Client: The target is the protein-export chaperone SecB from Acidithiobacillus thiooxidans: MINISMPFILETDIQSSGTYKVDPEINSRVDINMSTILYSMSDDITYLASIEILYRIYRDKIIIGKQMTKAGAFVITSKEEDPEMLDDILMVKTPSILYDYARKKIKSFWILMDYPPFAVGDYNFKKSLEDRKILMPNRPLPIALD

The starting design is a 65-residue minibinder: MKPLKDMTFSQLARLYNVGDLSLEELAEVGEELERRGYKVHIDLDAPGAKNPLDAPRPVEIPYPF

Where do they meet?

Consultant: The binder's strand, around residues 59 to 62, pairs with a target strand, forming backbone hydrogen bonds along M34, T36 and L38. Its first helix lies against target S40, Y47, D87 and M91, while its tail reaches target Y123. All structures and binding effects here are predicted by computer rather than measured.

Each candidate carries replacements in the binder and is compared with the parent sequence, the best design so far. The parent stays unless I say otherwise.

Client: What happens with Q11E and R36Y?

Consultant: The modelled interface deteriorates. In the first helix, E11 loses glutamine's faint contact with target P83. In the second, Y36 trades a brush with target R139 for packing on L135. Such small changes leave the decline unexplained.

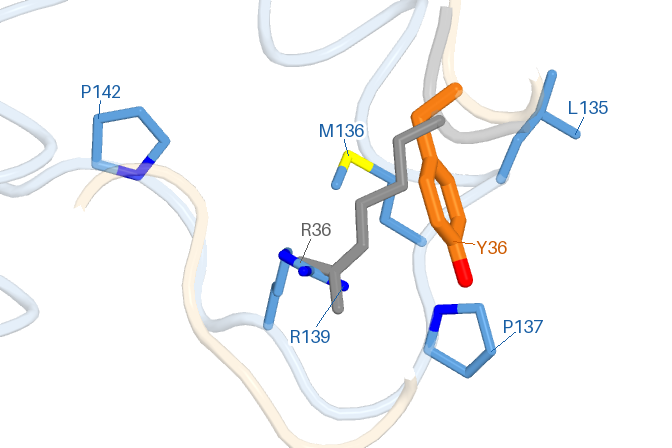
R36Y near target L135 and R139, with the old side chain gray, the new one orange and target residues blue. Only one of the repeated predictions is pictured each time, with dashes for its possible hydrogen bonds; some don't hold up in repeat predictions, and the text doesn't count them.

Client: And P58K with P64D?

Consultant: The modelled interaction gets much weaker. Just before the binder's strand, K58 still packs on target I37 and Y39 and adds a hydrogen bond to Y39, but D64 loses the tail's backbone bond to target Y123. Proline restricts backbone motion, so removing both may loosen this segment.

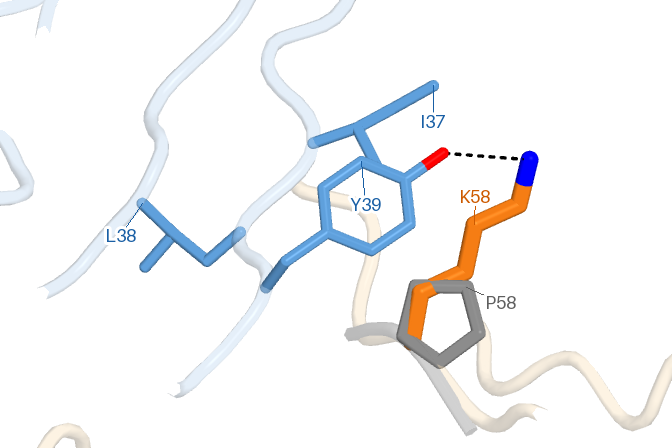
P58K beside target I37, L38 and Y39.

Client: How about F9Y and F65L?

Consultant: This candidate underperforms in silico. In the first helix, Y9 keeps phenylalanine's contacts with target L38, D87 and M91. The terminal L65 gives up target M34 and Y99 and picks up N33, though either replacement could be responsible.

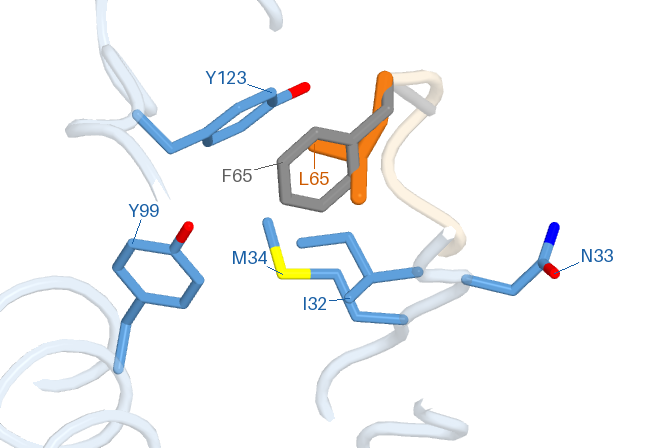
F65L among target I32, N33, M34, Y99 and Y123.

Client: What do S10R and G37Y do?

Consultant: The modelled interface deteriorates sharply, with no reliable placement for the binder. In the parent, S10 hydrogen-bonds to target D87 and rests on L86, where arginine may be too bulky. Binder G37 has no lasting target contact, but its loop may need glycine's flexibility.

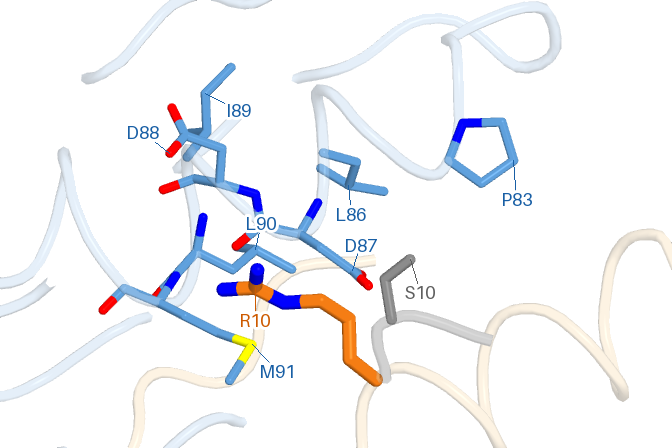
S10R laid onto the parent's pose near target L86 and D87.

Client: What about N17G with I61F?

Consultant: The modelled interaction gets stronger, and this becomes the parent sequence. F61 keeps the backbone bond to target T36 and extends its packing from M91 to L129, R132 and P142, suggesting the ring fills more of a largely nonpolar patch. G17 loses asparagine's bonds to target L38 and S40, yet its helix gains backbone bonds to S40, T46 and Y47. Either replacement, or both, could account for the gain.

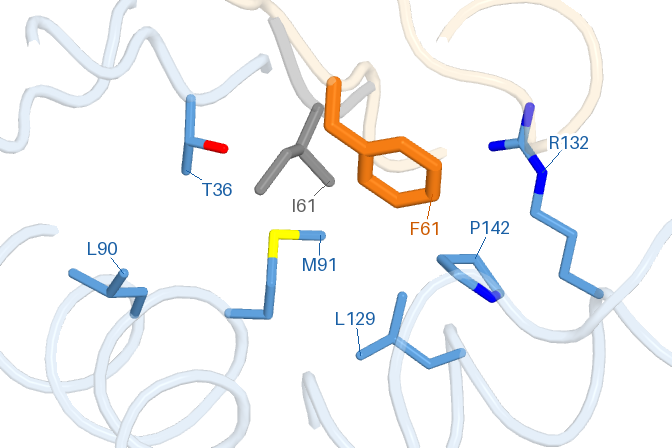
I61F among target T36, M91, L129, R132 and P142.

Client: How do R35K and V59E fare?

Consultant: They underperform badly in silico, leaving the binding position uncertain. The parent's R35, in the second helix, packs on target P140, and V59 pairs with the backbone of target L38. Glutamate favors strands less than valine does, which may unsettle that pairing.

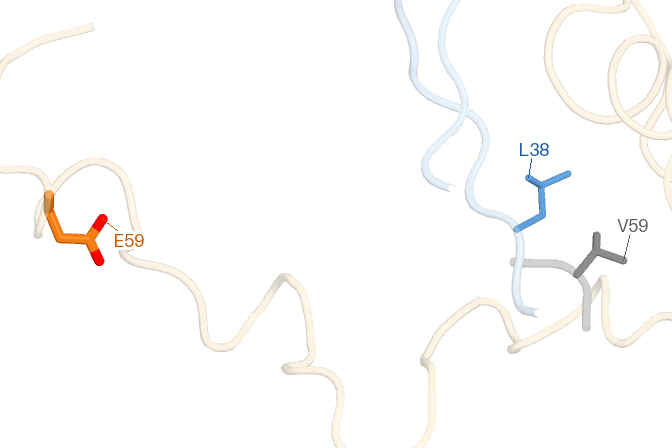
V59E laid onto the parent's pose beside target L38.

Client: And E60Y with P62W, both in the strand?

Consultant: The modelled interaction gets far weaker. W62 adds packing on target M34, S35 and I143, but Y60 loses glutamate's hydrogen bond to target S35, touching only I37. Extra aromatic surface apparently does not make up for losing that bond or proline's rigidity.

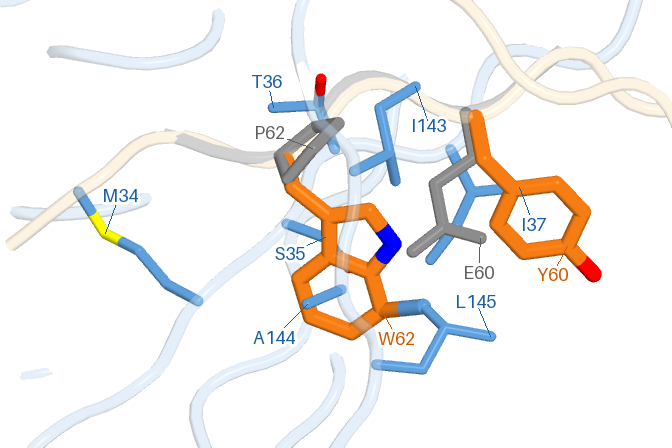
P62W and E60Y beside target M34, S35, I37 and I143.

Client: What comes of G37Q and P64E?

Consultant: The modelled interface deteriorates severely, and the binder has no trustworthy pose. In this parent, the backbones of G37 and P64 bond to target R132 and Y123, respectively. Both may rely on loop shapes that glycine and proline favor.

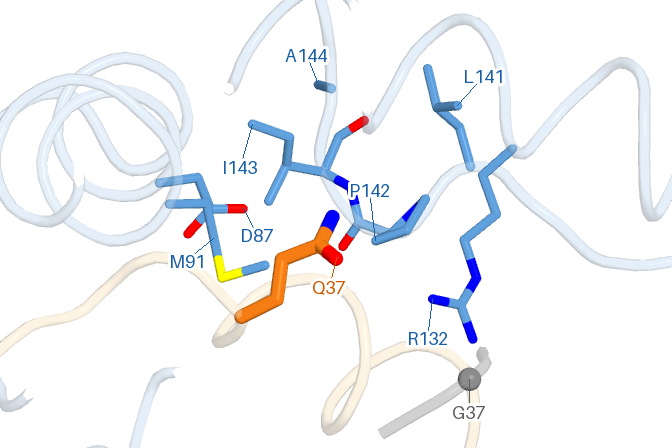
G37Q laid onto the parent's pose near target R132 and P142.

Client: How about F61Y and Y63V?

Consultant: The pair underperforms in silico. Y61 bonds to the backbone of target M91 but leaves L129, R132 and P142. V63 loses tyrosine's own bond to M91, its packing on L129 and its backbone pairing with M34. Valine seems too short to span this surface.

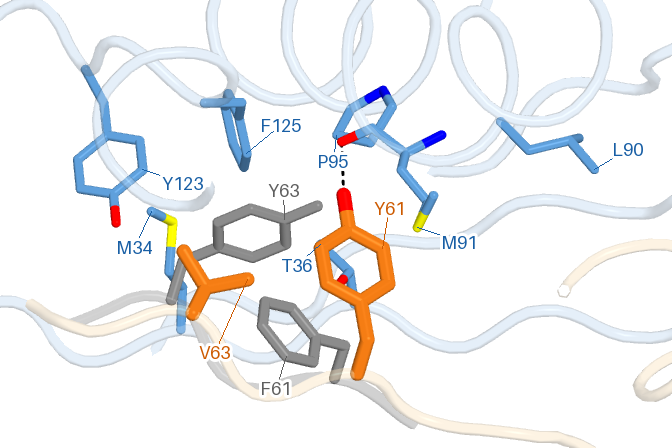
Y63V and F61Y among target M34, T36, M91 and F125.

Client: What happens with Y38W and P58I?

Consultant: The modelled interaction gets much weaker. In the binder's loop, W38 keeps target M91 but loses tyrosine's packing and hydrogen bond with P142. I58 holds target Y39 but lets go of I37, and binder F61 slips off M91. Larger nonpolar groups appear to fit less well here.

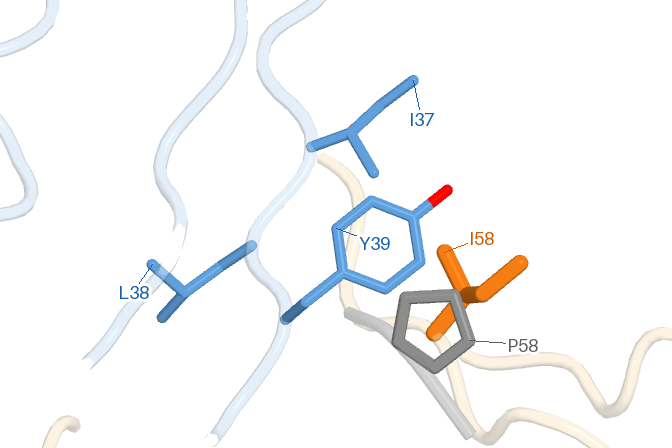
P58I beside target I37 and Y39.

Client: And A13Q with V59Q?

Consultant: The modelled interface deteriorates greatly, with no dependable binding position. The parent's A13 backbone bonds to target S40, so glutamine could crowd a close approach. Q59 again removes a strand-favoring valine opposite target L38.

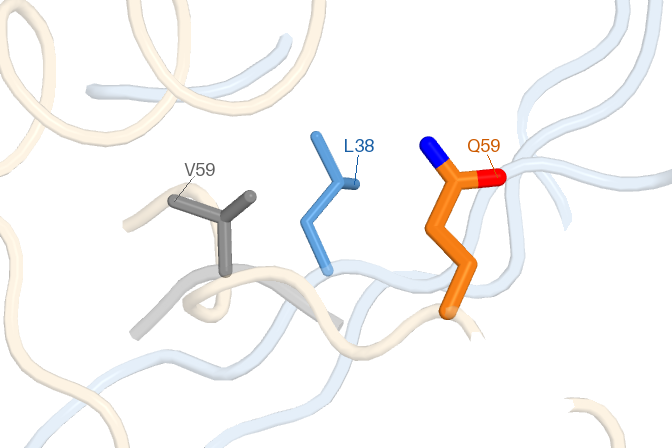
V59Q laid onto the parent's pose next to target L38.

Client: What do Q11L and G37D do?

Consultant: They underperform heavily in silico, and the pose is again doubtful. Binder Q11 only grazes target P83, so suspicion falls more on G37. Even an acidic residue near target R132 brings no rescue, consistent with a need for glycine's backbone freedom.

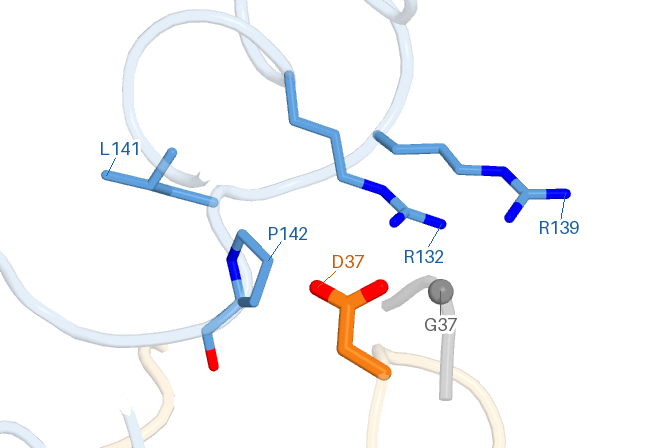
G37D laid onto the parent's pose near target R132 and R139.

Client: What about R14S with P58M?

Consultant: The modelled interaction gets far weaker. From the first helix, R14 packs on target S40, D44 and Y47 and bonds to the backbones of M41 and T46. The short S14 manages only a bond to D44. M58 retains target I37 and Y39, though it lacks proline's stiffness.

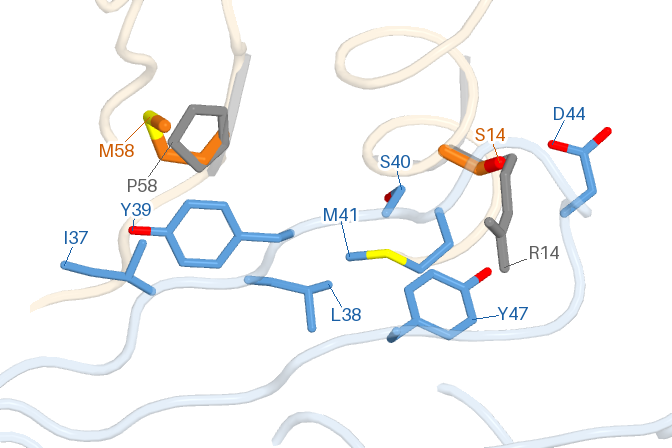
R14S and P58M near target I37, Y39, S40, D44 and Y47.

Client: How do Y38V and F65V fare?

Consultant: The modelled interface is essentially unchanged, so the parent stays. V38 loses target M91 and P142, while V65 keeps target I32 and M34 but drops Y99 and Y123. Both of the original rings look dispensable, unless opposing effects cancel.

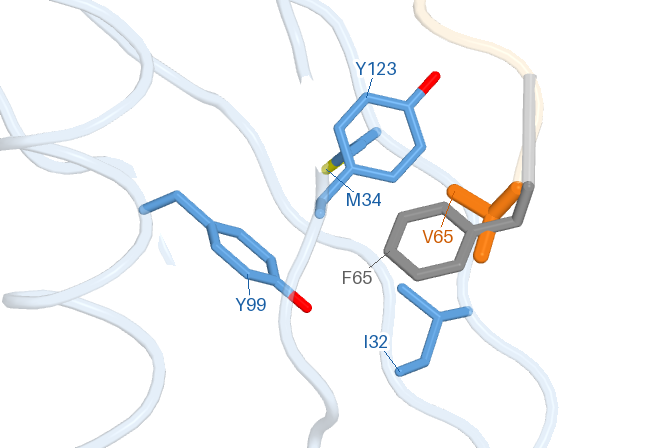
F65V near target I32, M34, Y99 and Y123.

Client: And R14H with F61Q?

Consultant: This candidate underperforms by a wide margin in silico and cannot be placed with confidence. Histidine lacks arginine's reach toward target M41 and T46, and glutamine puts a polar group where phenylalanine covers target M91 and L129. Either could be costly.

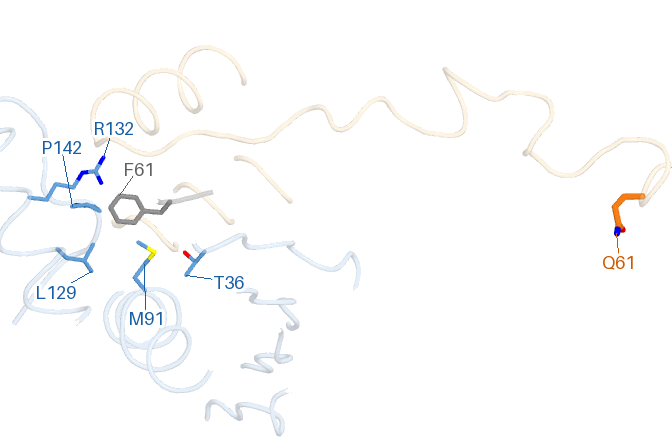
F61Q laid onto the parent's pose among target M91, L129, R132 and P142.

Client: What comes of E60A and F65M?

Consultant: The modelled interface deteriorates sharply, and no convincing pose emerges. Alanine cannot make glutamate's side-chain bond to target S35. Since the candidate with V65 holds its ground without the terminal ring, position 60 is the likelier cause.

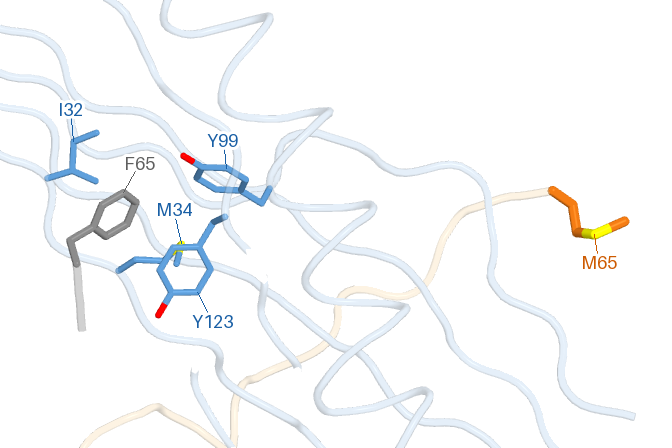
F65M laid onto the parent's pose near target I32, M34, Y99 and Y123.

Client: How about Q11M and A13S?

Consultant: The modelled interaction stays about as strong, and neither is carried forward. M11 packs more fully on target P83, to no evident benefit. S13 preserves the backbone bond to target S40, plausibly because serine is nearly as small as alanine.

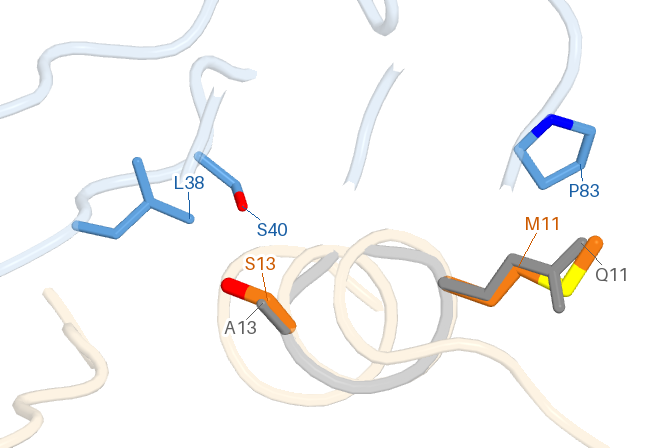
A13S and Q11M near target L38, S40 and P83.

Client: What happens with F9Y and F65S?

Consultant: This candidate outperforms the parent sequence in silico and takes its place. Y9 retains target L38, D87, L90 and M91 and also reaches I143. S65 gives up the ring's packing and merely skims target I32 and N33, while binder Y63 gains target S128 and loses packing on M34. A small polar residue may suit the chain's end. F9Y also appears in a losing candidate, with L65 and an earlier parent, so it cannot take sole credit.

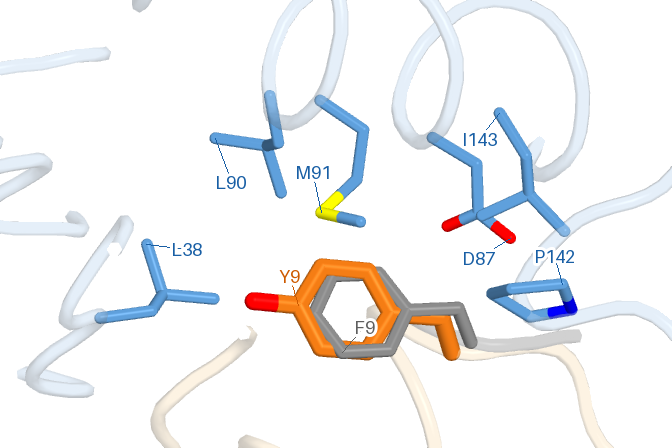
F9Y among target L38, D87, L90, M91 and I143.

Client: And E60K with S65A?

Consultant: The modelled interaction gets much weaker, with the binder's position unresolved. S65 has little target contact to lose, whereas K60 reverses the charge of the residue bonded to target S35, making it the more probable culprit.

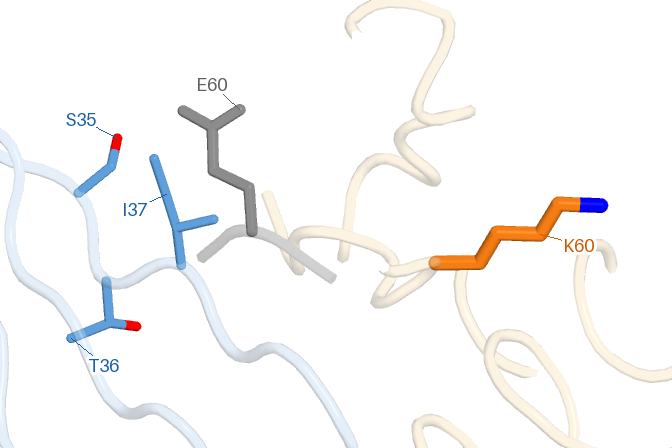
E60K laid onto the parent's pose beside target S35, T36 and I37.

Client: Which design is best overall?

Consultant: The one carrying F9Y, N17G, I61F and F65S. It far outperforms the start in silico, and its interface is predicted with confidence.

Its sequence is: MKPLKDMTYSQLARLYGVGDLSLEELAEVGEELERRGYKVHIDLDAPGAKNPLDAPRPVEFPYPS

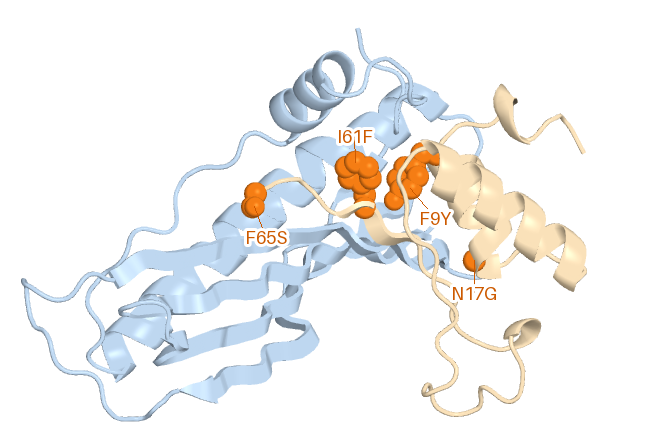
The final complex, with the target pale blue, the binder pale orange and side chains that differ from the start as orange spheres.

Client: What does this target want from a binder?

Consultant: The predictions favor a strand paired along target M34 to L38, with valine at binder position 59, glutamate at 60 bonding to target S35, and aromatic F61 and Y63 covering target M91 and L129. In the first helix, they favor an aromatic ring at 9, a small hydrogen-bonding residue at 10 facing target D87, a small side chain at 13, and arginine at 14 reaching target M41 and T46. Glycine is accommodated at 17, and position 65 needs no ring.

They disfavor replacing the binder's G37 or its prolines at 58, 62 and 64, putting long polar residues at 59, or giving up E60 or R14. Because every replacement comes paired with another, these preferences are inferences, firmest where several candidates agree, as at 37, 58 and 60.